# Side-chain changes in a nanobody against an MftR C-terminal domain

A histidine stood out from a helix at this site, with small hydrophobic residues nearby and loops carrying aromatic and acidic side chains alongside. It belonged to the target, an MftR C-terminal domain-containing protein from Thermomonosporaceae. All structures and binding effects here were predicted from computer models, with nothing measured.

Target sequence: MNDIKTRRLQARGRVPTAVHTALVDQLEQEIERKLLTPLSLLLDEGHAAGAVRLARRQLAADAQMWAAQLLGPDEELAVTLAHRLLAALYADGFEVPLSWWRTPLGRVIARRIGHPSADSVSRTVAGAMLGITRQGVQDLINRGKLARHPDGGVSVASVRERINRTWLQDSHEAAGCGH

Starting nanobody, numbered sequentially rather than by an antibody scheme: QVQLVESGGGLVQAGGSLRLSCAASGRTFELFSMGWFRQAPGKEREIVGAIRGTGGTTYYADSVRGRVTISRDYAQNTVYLQMNSLKPEDTAVYYCAAPSKLFVKDYYEESAYAYWGQGTQVTVSS

Computed backbone of the complex, before any changes:
Amino acid sequence: MNDIKTRRLQARGRVPTAVHTALVDQLEQEIERKLLTPLSLLLDEGHAAGAVRLARRQLAADAQMWAAQLLGPDEELAVTLAHRLLAALYADGFEVPLSWWRTPLGRVIARRIGHPSADSVSRTVAGAMLGITRQGVQDLINRGKLARHPDGGVSVASVRERINRTWLQDSHEAAGCGH
Amino acid sequence: QVQLVESGGGLVQAGGSLRLSCAASGRTFELFSMGWFRQAPGKEREIVGAIRGTGGTTYYADSVRGRVTISRDYAQNTVYLQMNSLKPEDTAVYYCAAPSKLFVKDYYEESAYAYWGQGTQVTVSS
């Protein structure tokens, strides 16, 4: 009991405000673009316009909470919310540009989920997920720091493991107030 | 984590109907694709049908097409397999299954599925 609360508080206190704010901005922007604006274009009656306006107000409040949960210490809650957001925002299929993996949401998804549709990715996609070059991915594979998948690509599980190792290391360093 | 429990199996006469249920818990199962599989004695496990996580698109194997329907009850976190016009060759243990991935392109393939229920016996007498 106390151990879990202590870990949650410690992990929660290590997230920079700039990271949280950037994630909130992305969530609001993505949901507005993909869900609310299209709905507004289709719903032009007074009652329906009011419903969309109410949803926009609720989005502003909820995005703050969602960002805190996605970045917070409760893994199960974060993963559950991440899946819900992915399902809502990518209902037609998960096709994202390489740059998406470096966005605040992309970084959260890579850490919490890995890749939501694949067990194996190209070295180029693995590089985007890790924030390194395609050659950097190959160098890690050659040194046994990333694993190949049996189909010849890069194992998403190994990419996620490396992302999480770095995240834990950064969190411990950020909490090292003895500096 | 993800747990799947089938129910609703039993003995039914040829031409009859039966509805199987798959109760799911753990993850937000309503967002994931779900599949129904069956294994007759001495045979390999085969797909019966599947339902996509988003959009609700369904797939049915040719051997059951027109006789089965997959549906969801989001309030109860349950997936159903409605089977009509049952034949003795439908006798099998029926399994529900769920993938580990949220987005699954080939949701009609057994390889897409990571979590499996215990199975429920369906016996169709002539």

The nanobody's CDR1 lay along the target helix around H83, and CDR2 touched target A87. CDR3 reached from that helix to the target loops around Y90 and P116. Each variant was compared with the working design, meaning the best one up to that point.

## F to D at position 32, K to S at position 101

From what the model said, these changes likely diminished binding greatly. Binder F32 had rested on target H83, while binder K101 had a salt bridge to target D119 and hydrogen bonds to the backbone of H115 and A118. The variant had no reliable pose, and the loss could not be assigned to either change.

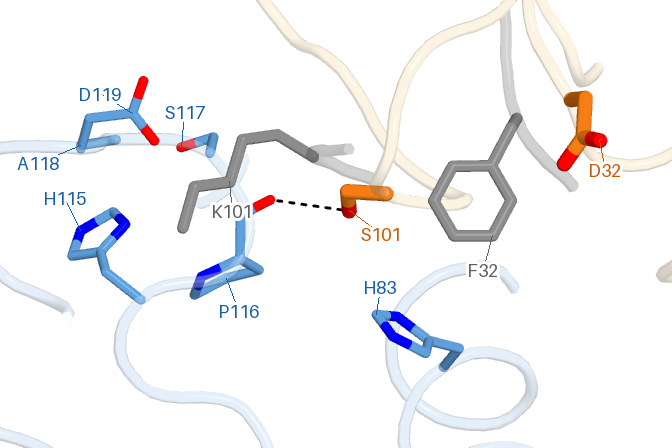
F to D at position 32 and K to S at position 101 near target H83 and H115 to D119, with old side chains gray, new ones orange and target residues blue. Each close-up shows one of several predicted models, with close polar atoms joined by dashes; the discussion ignores those that don't recur across predictions.

## E to D at position 30, F to N at position 32

Against the working design, the predicted binding outcome for this pair was a loss. Binder D30 formed a salt bridge with target R84, which E30 had only grazed. However, N32 gave up the H83 contact, binder T28 left target T80, and binder F103 left target A87. The new charge pair apparently could not cover the lost packing.

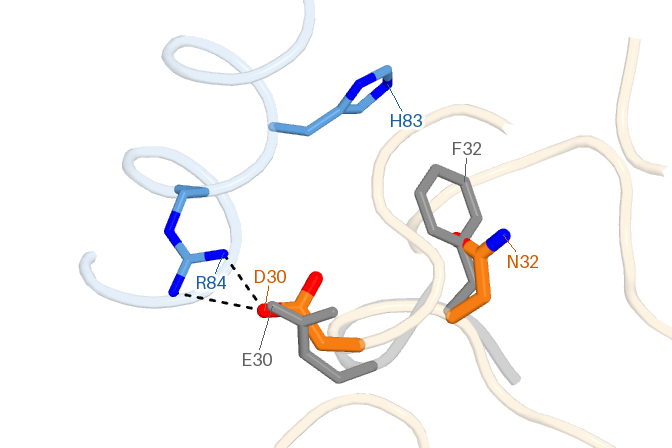
E to D at position 30 and F to N at position 32, with target H83 and R84.

## L to V at position 31, F to Y at position 103

The computed binding call here was an improvement, and both changes were kept. Binder V31 touched target H83, R84 and A87, as leucine had. Binder Y103 traded the A87 contact for G93, stayed against L86, Y90, F94, P116 and S117, and added hydrogen bonds to the backbone of L86 and Y90. Its hydroxyl was a plausible source of the gain, although neither change was tried alone.

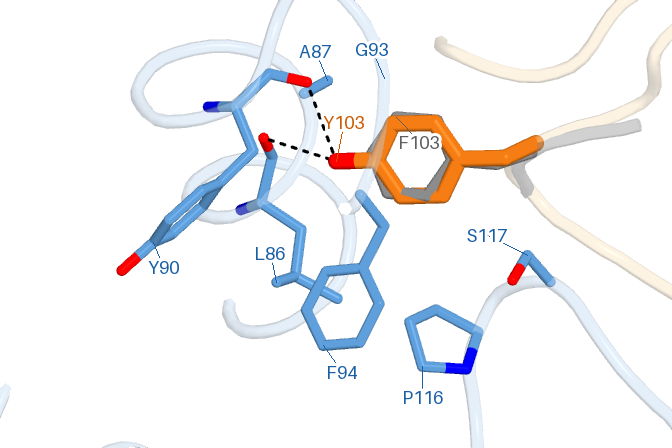
F to Y at position 103 among target L86, A87, Y90, G93, F94, P116 and S117.

## F to N at position 32

The modelled outcome of this single change was a large loss of binding. Binder N32 made no lasting target contact, and K101 stopped packing against target D119, although binder R27 picked up target T80. A small amide probably could not replace the broad face that phenylalanine offered H83.

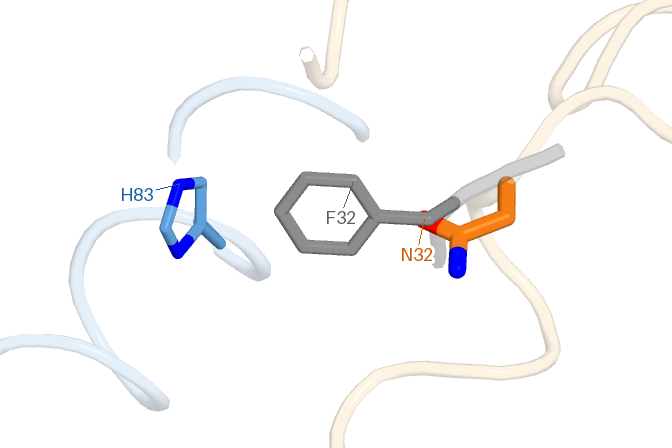
F to N at position 32 beside target H83.

## T to P at position 54

This change was predicted to boost affinity and joined the working design. Binder T54 had touched target A87, whereas P54 also reached A91. Binder R52 gained hydrogen bonds to the backbone of target A91 and D92. Proline restricts the backbone, so it may have held CDR2 in a shape that presented the arginine well.

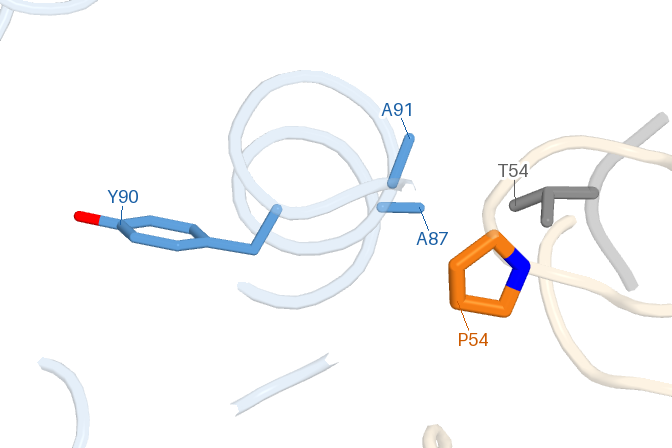
T to P at position 54, with target A87, Y90 and A91.

## R to Y at position 52, P to Y at position 54

This pair likely disfavored complex formation. Neither tyrosine settled against the target, so binder R52's hydrogen bonds and P54's packing on the target alanines disappeared. Binder V31 also lost target R84. The bulky rings seemed a poor match for this patch of small side chains and exposed backbone.

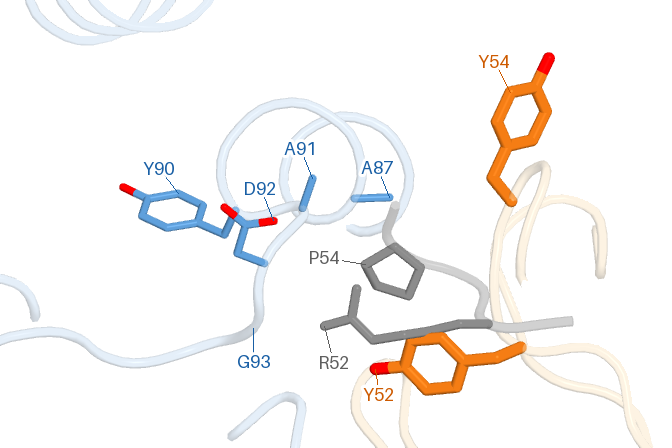
R to Y at position 52 and P to Y at position 54 near target A87 and Y90 to G93.

## G to L at position 55, K to Y at position 101

According to the model, these changes likely reduced binding. Binder L55 packed against target A91, which glycine had hardly reached, but R52's hydrogen bonds were lost. Binder Y101 hydrogen-bonded to target D119, yet lacked lysine's salt bridge and its bonds to the H115 and A118 backbone. Either set of losses could have been responsible.

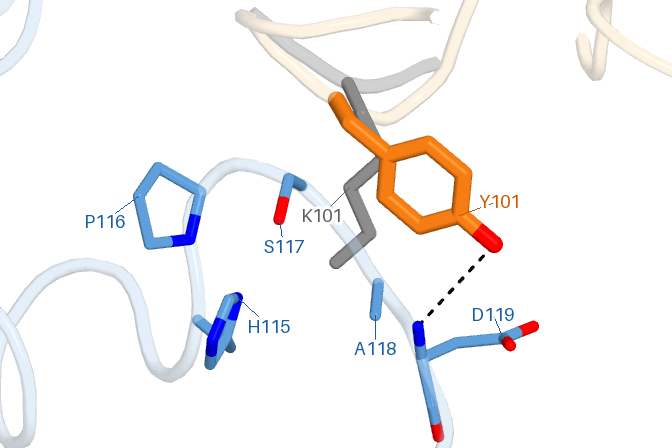
K to Y at position 101 beside target H115 to D119.

## E to R at position 30, G to L at position 55

Relative to the working design, the expected result was a severe binding loss. By now binder E30 had a salt bridge with target R84, so arginine would have put like charges together. Leucine also removed glycine's flexibility from CDR2. With no trustworthy pose for the variant, both explanations remained guesses.

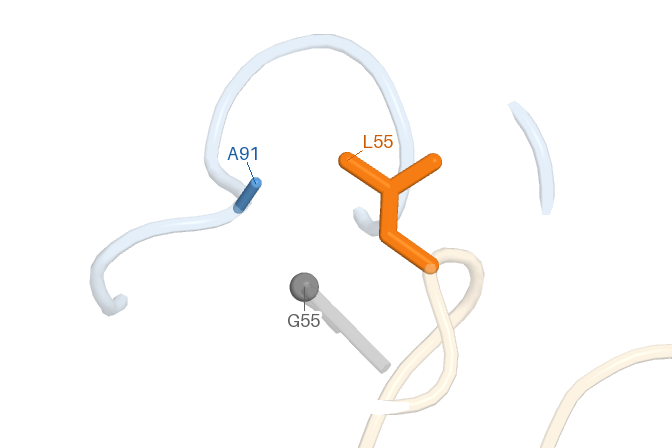
G to L at position 55 near target A91, with the variant laid onto the earlier design's pose.

## P to V at position 54

The prediction for this change came back as weakened binding. Binder V54 touched target A87 and A91 just as proline had, but R52 lost its hydrogen bonds to A91 and D92. Since threonine had not supported those bonds either, proline's value probably lay in shaping the loop.

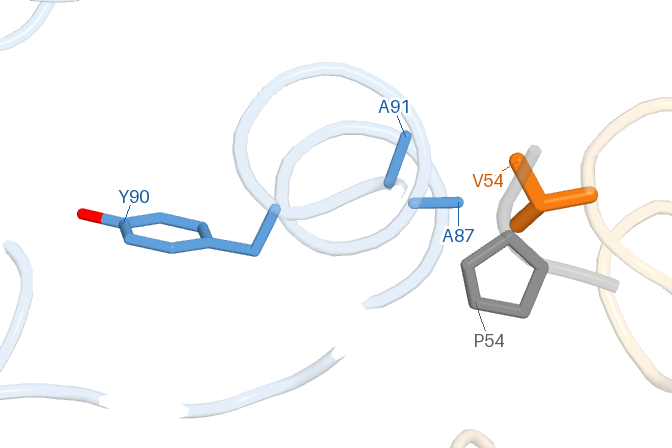
P to V at position 54, with target A87, Y90 and A91.

## E to L at position 30, L to G at position 102

The computed outcome was a steep drop in binding, and no dependable pose emerged. Binder L102 had packed against target H83 and L86 while its backbone hydrogen-bonded to P116. Glycine removed that side chain, and leucine at position 30 removed the charge facing target R84. Their separate costs were unknown.

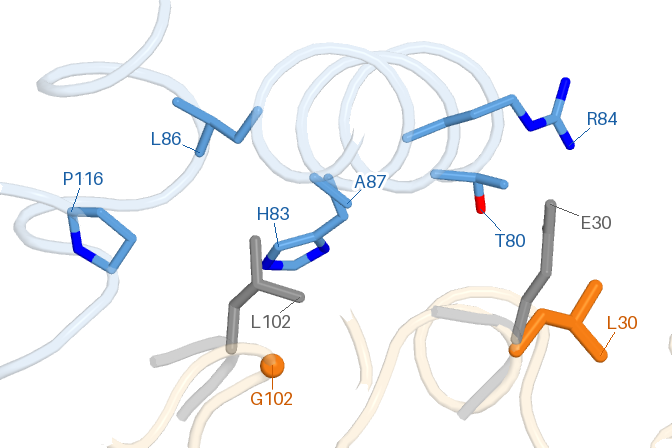
E to L at position 30 and L to G at position 102 near target H83, R84, L86 and P116, with the variant laid onto the earlier design's pose.

## G to P at position 26, T to I at position 28

These changes were expected to raise affinity, and both were carried forward. Binder T28 no longer had a steady contact, whereas I28 lay against target V79, T80 and H83, and binder R27 gained T80. Isoleucine plausibly suited this partly hydrophobic stretch of helix. Position 26 stayed off the target, though proline may have helped by stiffening CDR1.

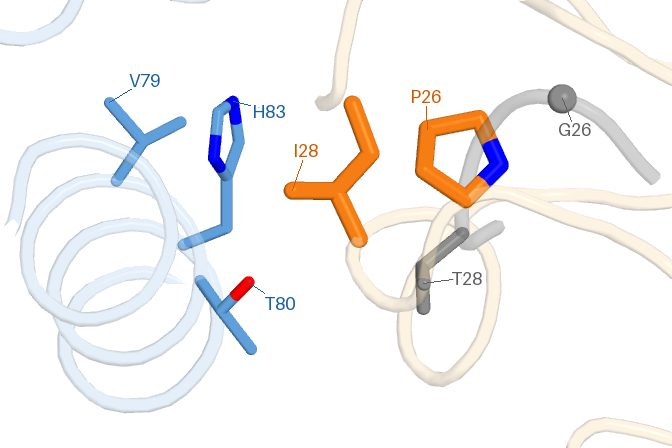
G to P at position 26 and T to I at position 28, with target V79, T80 and H83.

## E to P at position 30, L to F at position 102

This pair likely disfavored the complex strongly. Binder P30 lost the salt bridge to target R84, while F102 kept leucine's contacts with target H83, L86, A87 and P116. Binder R27 came off target T80, and P54 came off A87. A distorted CDR1 or crowding by the ring could have accounted for this.

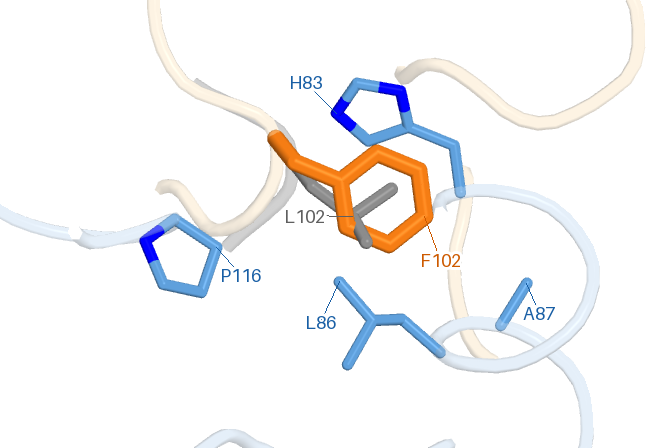
L to F at position 102 among target H83, L86, A87 and P116.

## F to W at position 32

From the model, this change likely diminished binding. Binder W32 still packed against target H83, so the contacts did not explain the result. Being aromatic was apparently not enough, and ring size may have mattered.

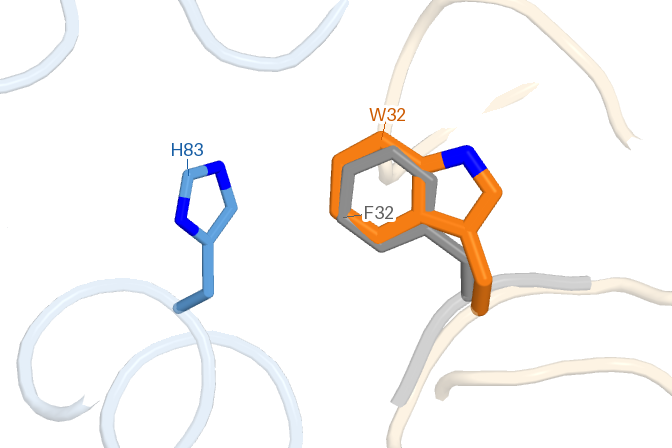
F to W at position 32 beside target H83.

## F to L at position 32, L to I at position 102

The predicted outcome against the working design was a large loss. Binder I102 kept leucine's contacts and added packing on target P116, but L32 had no stable hold on H83. Binder I28 also lost target V79 and T80, and V31 lost R84. This suggested that CDR1 had loosened, though isoleucine could have shared the blame.

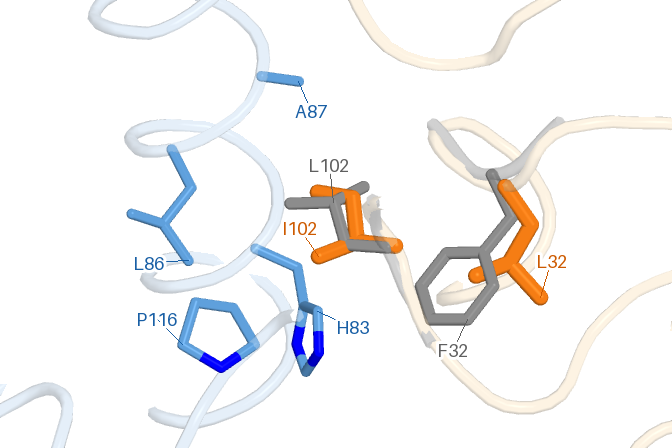
F to L at position 32 and L to I at position 102, with target H83, L86, A87 and P116.

## P to M at position 54, K to R at position 101

The modelled call for this variant was weaker binding. Binder R101 kept the target D119 salt bridge but hydrogen-bonded to the backbone of S117 instead of H115 and A118. Binder M54 lost target A91, V31 lost R84, and R52 exchanged its backbone bonds for a salt bridge with target D92, which Y103 now also touched. As in the earlier pair involving position 30, an added salt bridge did not ensure a predicted gain.

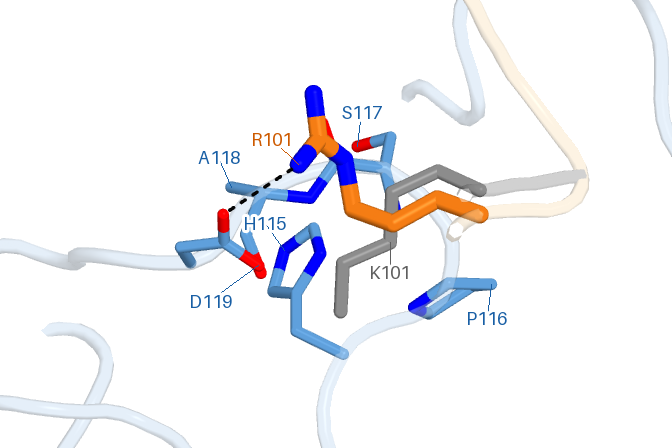
K to R at position 101 beside target H115 to D119.

## I to E at position 28, L to Y at position 102

The expected result was a major loss of binding. Binder E28 lost target T80 and put a charge against V79 and H83. Binder Y102 kept leucine's contacts, but R52's hydrogen bonds vanished. The charge, the larger ring or both may have upset the fit.

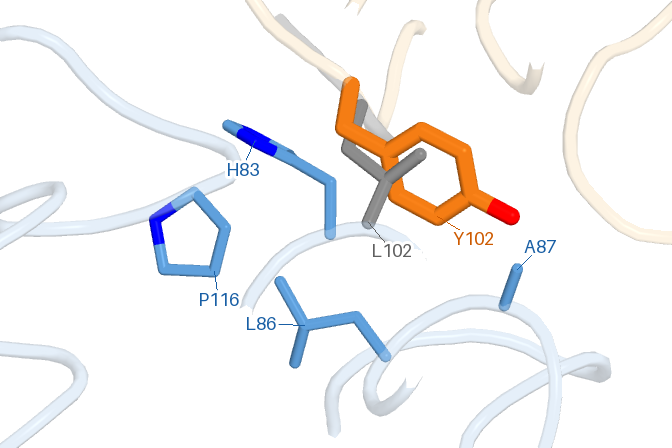
L to Y at position 102 among target H83, L86, A87 and P116.

## Y to N at position 103

This change was predicted to compromise affinity badly. Binder N103 retained only the backbone bond to target P116 and packing on S117, giving up L86, Y90, G93 and F94. Binder R52 also lost its bond to target D92. Asparagine was probably too short to fill the space or reach the backbone groups that tyrosine had bonded to.

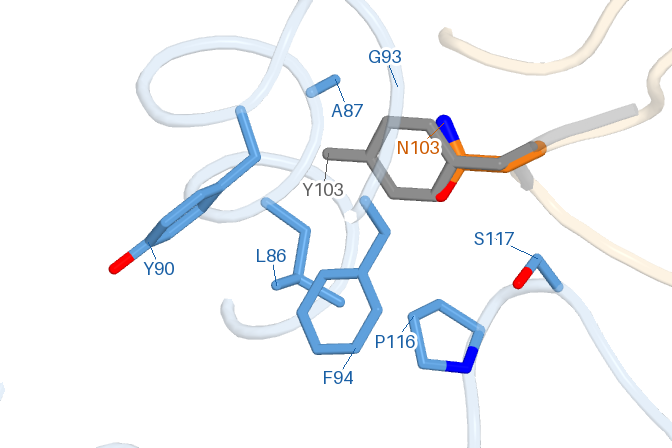
Y to N at position 103 among target L86, A87, Y90, G93, F94, P116 and S117.

## What the predictions favored for this target

The best design carried G to P at position 26, T to I at position 28, L to V at position 31, T to P at position 54 and F to Y at position 103. It had a confident modelled interface and was predicted to bind far better than the start.

Final sequence: QVQLVESGGGLVQAGGSLRLSCAASPRIFEVFSMGWFRQAPGKEREIVGAIRGPGGTTYYADSVRGRVTISRDYAQNTVYLQMNSLKPEDTAVYYCAAPSKLYVKDYYEESAYAYWGQGTQVTVSS

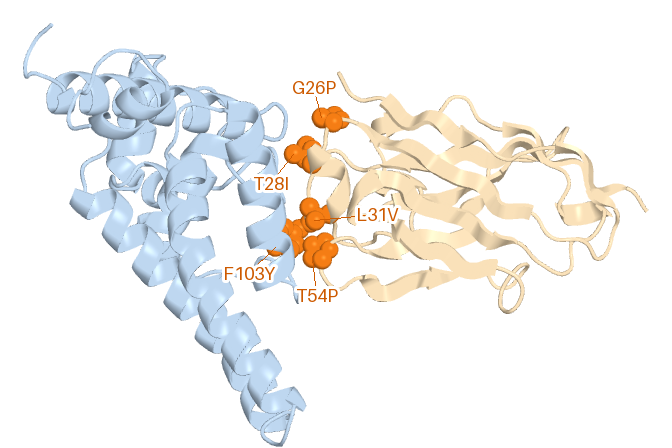
The whole final complex, with the target pale blue, the binder pale orange and side chains that differ from the start as orange spheres.

Single changes gave the clearest guidance. The predictions favored phenylalanine at binder position 32 against target H83, and proline at 54 beside the target alanines, with binder R52 bonding to the A91 and D92 backbone. Position 103 wanted a large ring among target L86, Y90 and F94, with tyrosine also able to bond to the backbone.

Paired changes gave softer support for branched hydrophobic residues at binder positions 28 and 31 along the helix, and for an acid at 30 facing target R84. They also favored keeping lysine at 101 by target D119 and leucine at 102 against target H83 and L86. The things to avoid were small polar replacements for the binder's rings at 32 and 103, extra bulk at 32 and perhaps 102, and new contacts that came at the expense of the R52 hydrogen bonds.